# Nanobody design against ribosomal protein bL21

The target is large ribosomal subunit protein bL21 from Bacteroidota.

Target sequence: MYVIVEIAGFQYKVYQDRFVYIPRLKQKEGENVTFNRVLLLERSGDVTIGTPFIKKIQVIGKVLSHIKSDKIIVFKKKRRKGYQIKQGHRQKLTKLKIISINME

Starting nanobody, numbered sequentially along the chain: QVQLQESGGGLVQAGGSLRLSCAASGRTSSIYLMGWFRQAPGKEREFVAAVLVENDRTYNADSVKGRFTISRDNAKNTVSLQMNSLKPEDTAVYYCAALLLHNGPGGKPYYWGQGTQVTVSS

The predicted pose of the binder on its target:
């Protein structure tokens, strides 16, 4: 059983007791967060599809940590006049554990 | 982004058949599901049929099981809906839809075609 849930404008395929990395949330480590923008439920080979959202399903996640991605981009064109350097950016992320997928 | 182009709608007598087609273009690698929804005047948009891209499993709404068949052409990112034994209650605008994973901020969970009218006369 899994669901596809919209979190911060992105669609995530999630399973209970697994984790995902999402854009950083404001909640602190250890806090639970509820998500109700569920687009699809897969259950024992059967699929329920929302238009766009399935009513009365919620995903409860627990914030495990807040981290930055490891992506570092150092961008150099040439060592001359008009030379430009761009520094990398590390995306702020939250590691979220999926505690439960509740069907009311 | 993703663009969806539908074709195949029209007017048909009850008991007749139509075949709808939908081609996806653009950033199609993130498509998780393609399918068909319909909306009759004054009603909510409802699910008709879908196929999962990863394994080609298909799903039909109960109201169309045994009458409608969805299929996908991997090579073209195209889905088709074969509609047999059409009834007047199948009259609706039929929309192709694509559900994308990881479609970023400002993206929509579904991308929709323009819709194609299917009219089933009694």
């Amino acid at each position: 059983m899994y669901v596809i849930v919209e979190i911060a404008g992105f669609q995530y395929k999630v399973y209970q007791d697994r984790f995902v990395y999402i854009p950083r949330l404001k909640q602190k480590e250890g806090e639970n967060v509820t998500f109700n923008r569920v687009l699809l439920l897969e259950r024992s080979g059967d699929v329920t599809i929302g238009t766009p959202f399935i009513k009365k399903i919620q995903v409860i996640g627990k914030v495990l940590s807040h981290i930055k991605s490891d992506k570092i981009i150092v961008f150099k064109k040439k060592r001359r006049k008009g030379y430009q350097i761009k520094q990398g950016h590390r995306q702020k992320l939250t590691k979220l554990k999926i505690i439960s997928i509740n069907m009311e | 982004q993703v663009q969806l182009q539908e074709s195949g709608g029209g007017l048909v007598q009850a008991g007749g058949s139509l075949r709808l087609s939908c081609a996806a273009s653009g950033r199609t690698s993130s498509i998780y599901l393609m399918g068909w929804f319909r909306q009759a005047p004054g009603k909510e948009r409802e699910f008709v049929a879908a196929v999962l891209v990863e394994n080609d499993r298909t799903y039909n709404a109960d109201s169309v099981k045994g009458r409608f068949t969805i299929s996908r052409d991997n090579a073209k990112n195209t889905v088709s809906l074969q509609m047999n034994s059409l009834k007047p209650e199948d009259t609706a605008v039929y929309y192709c839809a694509a559900l994308l994973l990881h479609n970023g901020p400002g993206g929509k969970p579904y991308y929709w075609g323009q819709g194609t009218q299917v009219t089933v006369s009694s």

All structures and changes in binding here are predicted, not measured.

## CDR3 and CDR1

For the nanobody's Leu101→Pro variant, in CDR3, the interface is predicted to bind worse. Leu101 rests against the target's Ile4 and Gln11, whereas the proline variant cannot be placed reliably on the target. Proline shortens the hydrophobic reach and restricts the backbone, and either could unsettle the loop. The starting design remains the incumbent.

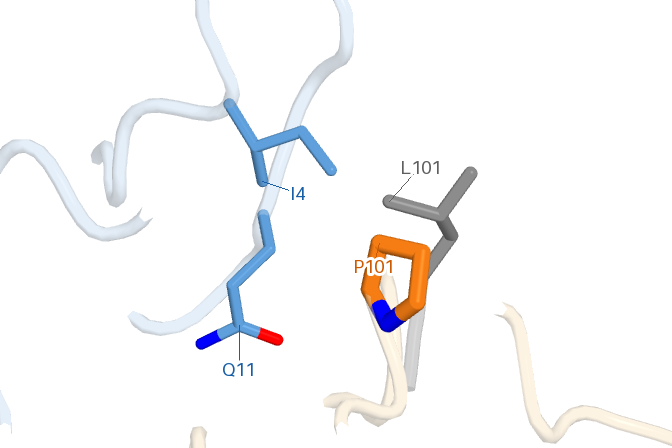
Leu101→Pro beside the target's Ile4 and Gln11, with the old side chain gray, the new one orange and target residues blue. These views use one predicted model apiece and draw its polar contacts as dashes; only those that persist from model to model count as bonds in the text.

Gly104→Leu with Lys108→Glu, both in CDR3: essentially no change in predicted binding. Gly104 grazes the target's Gly9 and Phe10, and leucine grazes only Gly9. Neither residue at 108 makes a lasting target contact. Both positions seem peripheral, and neither edit is kept.

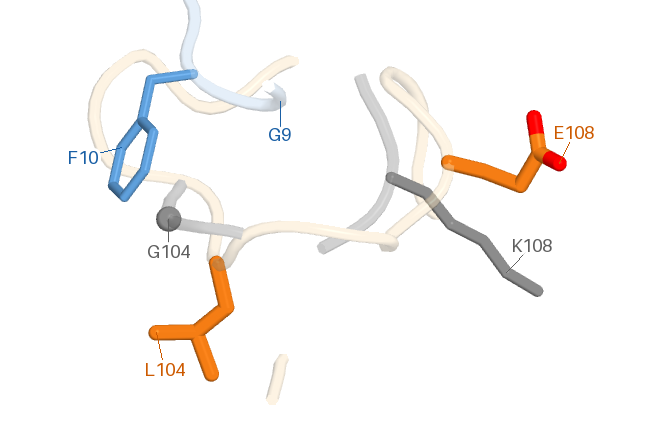
Gly104→Leu and Lys108→Glu, with the target's Gly9 and Phe10.

In silico, Tyr32→Gln in CDR1 with Pro109→Asn in CDR3 should lower affinity. Tyr32 hydrogen-bonds to the target's Tyr2 and lies against Tyr2 and Ile4, while Pro109 touches the target's Leu39. The variant has no dependable binding mode. Both edits replace a ring with a flexible polar side chain, but their effects cannot be separated here, and both are dropped.

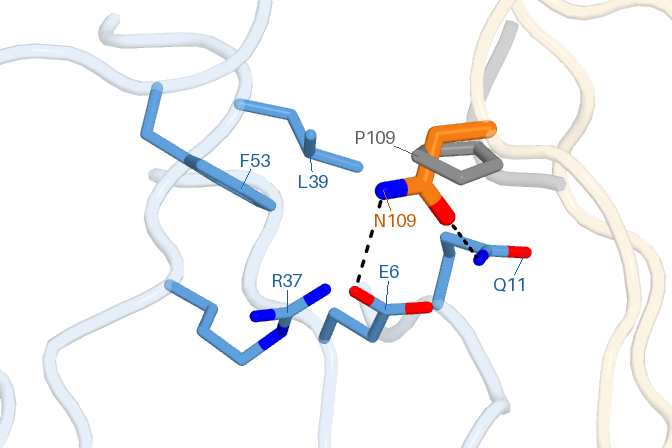
Pro109→Asn among target residues including Glu6, Gln11 and Leu39.

## CDR2 beside the target's Gly45

For the Arg57→Val variant, the modelled interface binds better. Arg57 leans on the target's Gly45, in a loop. Valine makes no persistent target contact, but the nanobody's framework Phe47 now reaches the target's Val47. The smaller side chain may let this edge settle differently. The variant becomes the incumbent.

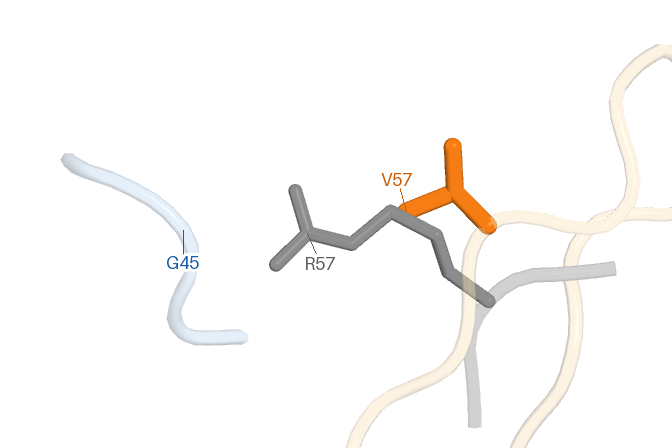
Arg57→Val near the target's Gly45.

## CDR1 and CDR3 along the target's strands

Tyr32→Trp with Leu101→Gly: a far worse binder, by prediction. Both original side chains contact the target's Ile4, with Tyr32 also engaging Tyr2 and Leu101 also engaging Gln11. No reliable complex emerges for the variant. Tryptophan adds bulk and lacks the hydroxyl, while glycine removes a side chain altogether; either could be responsible. Neither is kept.

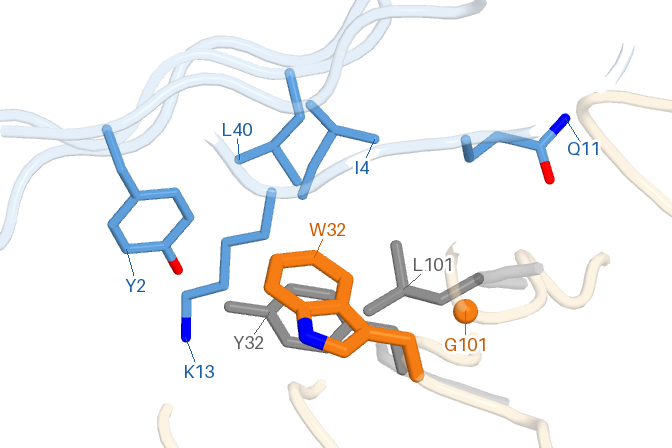
Tyr32→Trp and Leu101→Gly, with the target's Tyr2, Ile4, Gln11, Lys13 and Leu40.

In silico, Leu100→Tyr in CDR3 should reduce affinity. Leucine and tyrosine alike only brush the target's Gln11, so the contacts do not explain the loss. The incumbent keeps Leu100.

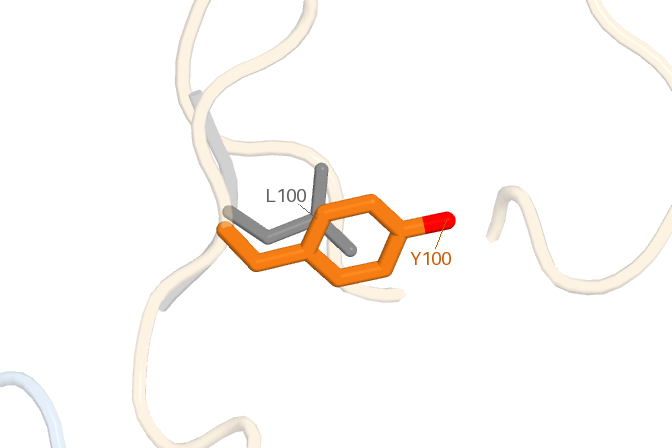
Leu100→Tyr, with no target residue close enough to be drawn.

For the Pro109→Asn variant, now without a second edit, the interface is expected to bind worse. Asparagine touches the target's Gln11 and Leu39, as proline does in the incumbent, but contacts disappear elsewhere. The nanobody's Tyr32 stops packing against Tyr2, its Leu99 leaves Leu39, and its His102 loses a hydrogen bond to the Gln11 backbone. Proline's rigidity probably helps hold CDR3 in shape, and it stays.

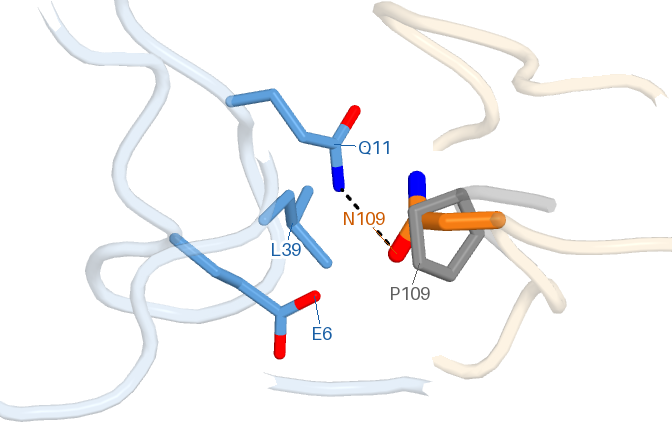
Pro109→Asn with the target's Glu6, Gln11 and Leu39.

Tyr110→Ile, in CDR3: a better predicted binder. In the incumbent, Tyr110 hydrogen-bonds to the backbone of the target's Leu39 and contacts Leu39, Ile49 and Pro52. Isoleucine retains only Pro52, while the nanobody's Leu99 gains the target's Ile4. The compact side chain may let CDR3 seat better on this hydrophobic surface, outweighing the lost hydrogen bond. Ile110 joins Val57 in the incumbent.

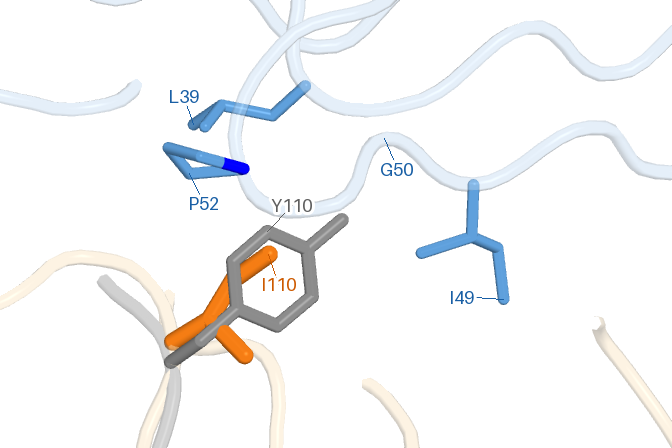
Tyr110→Ile with the target's Leu39, Ile49, Gly50 and Pro52.

In silico, Pro105→Leu in CDR3 should lower affinity sharply. Pro105 sits against the target's Gly9 and Phe10, and leucine shifts to the loop residues Ala8 and Gly9. The nanobody's His102 loses both its main-chain hydrogen bond with Gln11 and its contact with Tyr12. Proline likely shapes the loop so that its backbone can pair with the target strand. The edit is discarded.

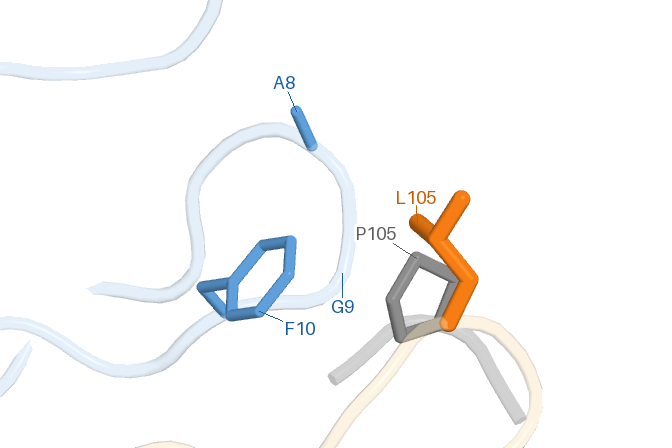
Pro105→Leu with the target's Ala8, Gly9 and Phe10.

## The charged and hydrophobic patches

For the Glu54→Met variant, in CDR2, the interface is predicted to bind far worse. Glu54 forms a salt bridge with the target's Lys13, which neutral methionine cannot replace, and the variant's position on the target becomes uncertain. The charge pair plausibly helps orient the nanobody, and Glu54 stays.

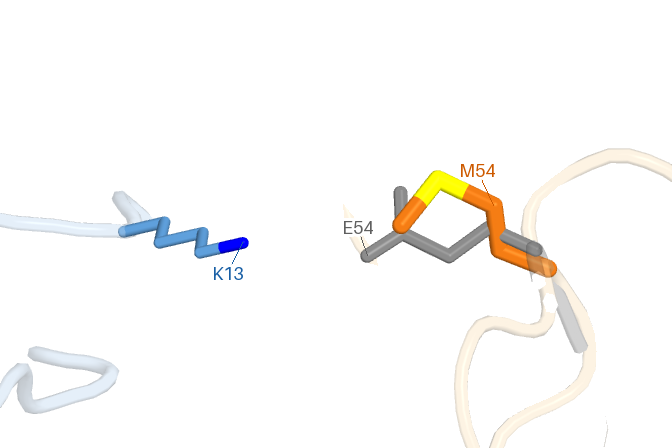
Glu54→Met beside the target's Lys13.

Leu33→Met, in CDR1: a worse binder in the model. Leucine contacts the target's Ile49, and methionine reaches Leu40 as well, so the contacts alone do not account for the loss. The more flexible, unbranched chain may cost more to hold in place. The incumbent is unchanged.

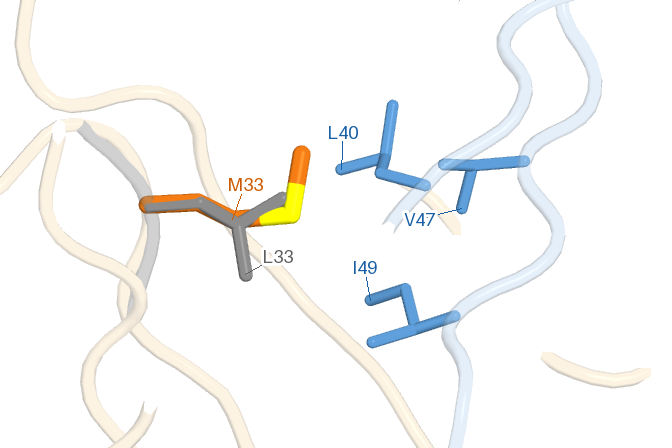
Leu33→Met with the target's Leu40, Val47 and Ile49.

In silico, Leu100→Met in CDR3 should raise affinity. Methionine, like leucine, only skims the target's Gln11. The gains lie elsewhere: the nanobody's Leu101 adds the target's Tyr12 and Lys13, and its Ile110 adds Leu39. Position 100 seems to act indirectly, with a flexible chain perhaps accommodating the loop better than leucine or a bulky tyrosine does. Met100 is carried forward.

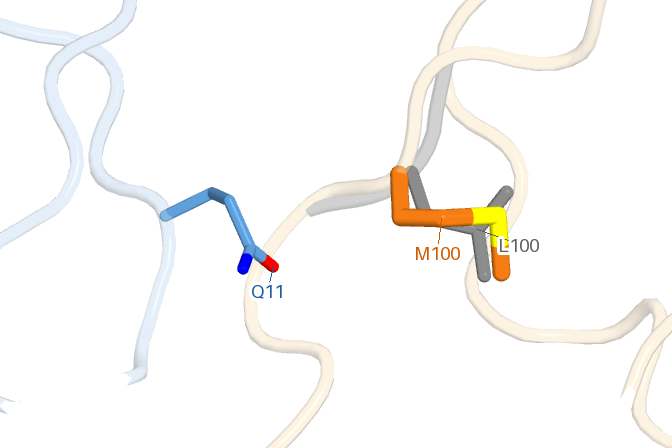
Leu100→Met near the target's Gln11.

## CDR2 and CDR1

For the Val57→Arg variant, which restores the starting residue, the interface is predicted to bind about as well as the incumbent's. Where valine has no stable contact, arginine now forms a salt bridge with the target's Glu42, but the nanobody's Ile110 loses Leu39. These changes may offset each other, and valine's earlier advantage appears to depend on the surrounding sequence. Val57 stays.

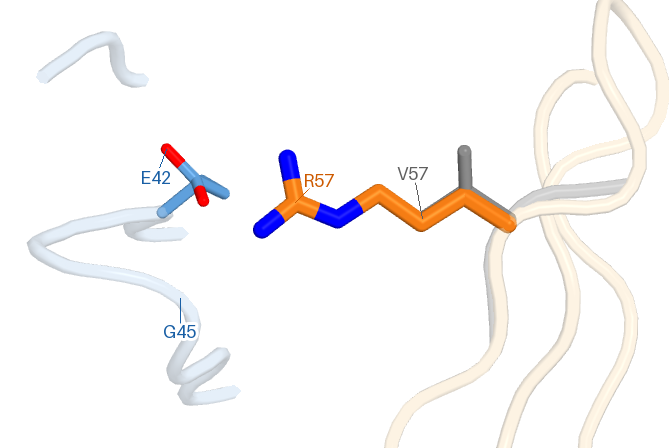
Val57→Arg with the target's Glu42 and Gly45.

Leu33→Ile in CDR1 with Leu52→Ile in CDR2: a better binder, as computed. Ile33 keeps the target's Ile49 and adds Leu40, while either residue at 52 makes only glancing contact with the target's Tyr2. Methionine at 33 also reaches Leu40 yet fares worse, so that contact is not a sufficient explanation. The stiffer, β-branched shape may fit better, but neither edit can be credited alone. Both enter the incumbent.

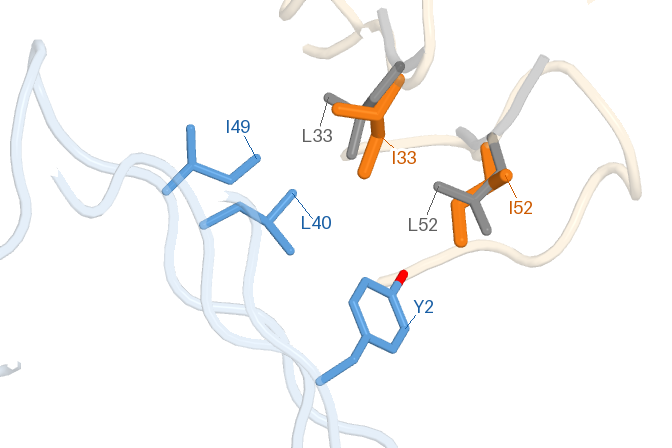
Leu33→Ile and Leu52→Ile with the target's Tyr2, Leu40 and Ile49.

In silico, Ile33→Arg should weaken affinity greatly. Ile33 nestles against the target's Leu40 and Ile49, whereas the arginine variant yields no trustworthy complex. Burying a long, charged side chain against these aliphatic residues is probably costly. Ile33 is retained.

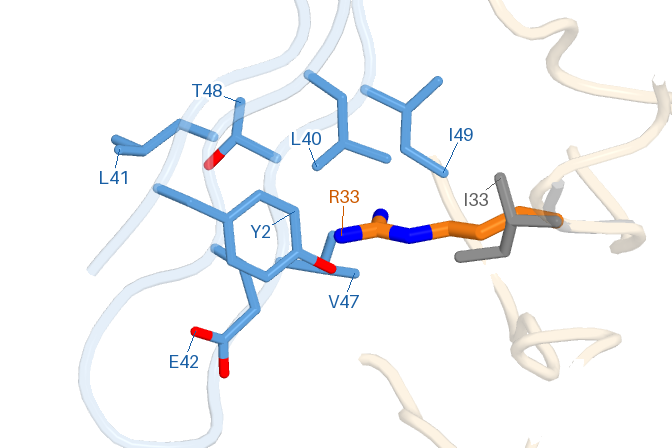
Ile33→Arg, laid onto the earlier design's pose, among target residues including Leu40, Val47 and Ile49.

For the Tyr32→His variant, the modelled interface binds far worse. Histidine preserves the hydrogen bond to the target's Tyr2 and the contact with Ile4, but loses tyrosine's packing against Tyr2 and Leu40. The nanobody's neighbouring Ile33 also comes away from Ile49. The hydrogen bond alone appears insufficient without the larger, less polar ring. Tyr32 stays.

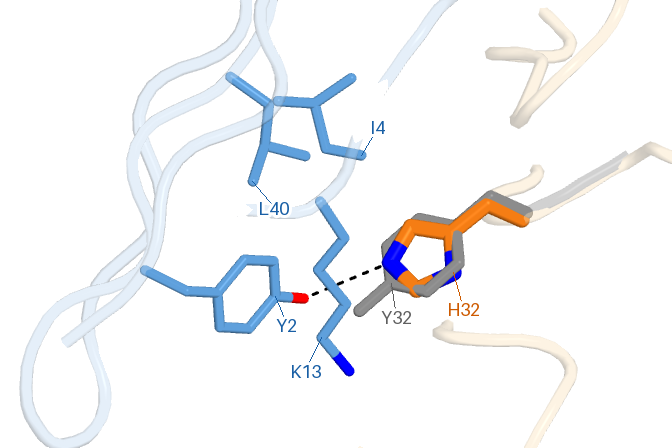
Tyr32→His with the target's Tyr2, Ile4, Lys13 and Leu40.

## What the target wants from a binder

The best design carries Leu33→Ile, Leu52→Ile, Arg57→Val, Leu100→Met and Tyr110→Ile. It is predicted to bind far better than the starting nanobody, with a confidently modelled interface.

Final sequence: QVQLQESGGGLVQAGGSLRLSCAASGRTSSIYIMGWFRQAPGKEREFVAAVIVENDVTYNADSVKGRFTISRDNAKNTVSLQMNSLKPEDTAVYYCAALMLHNGPGGKPIYWGQGTQVTVSS

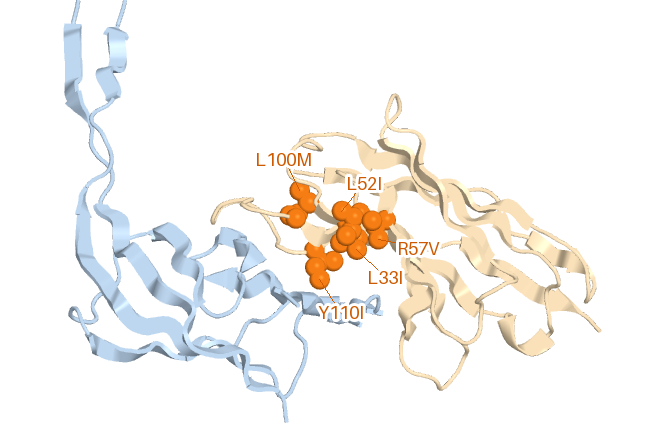
The final complex, with the target pale blue, the nanobody pale orange and side chains that differ from the start as orange spheres.

The predictions favor hydrophobic coverage of the target's Tyr2, Ile4, Leu39, Leu40, Val47 and Ile49. On the nanobody, that means tyrosine at 32 for both packing and hydrogen bonding, a branched aliphatic residue at 33, and leucine at 101. The nanobody's Phe37, Phe47, Tyr59 and Leu99 complete this surface, though no variant tests them.

They also favor a CDR3 that follows the target's Phe10–Lys13 strand, with the nanobody's His102 and Asn103 hydrogen-bonding to Gln11 and prolines at 105 and 109 apparently bracing the loop. Among the residues tried, methionine does best at 100 and isoleucine at 110, probably by helping their neighbours pack. Glutamate is preferred to methionine at 54, although its salt bridge to the target's Lys13 is not among the final model's contacts. Position 57 accepts valine or arginine in the later background.

The predictions argue against charge or methionine at 33, histidine at 32, tyrosine at 100, proline at 101, and replacing either CDR3 proline. An extra contact at the edited residue does not ensure a predicted gain, so each edit is best judged by its effect across the whole interface.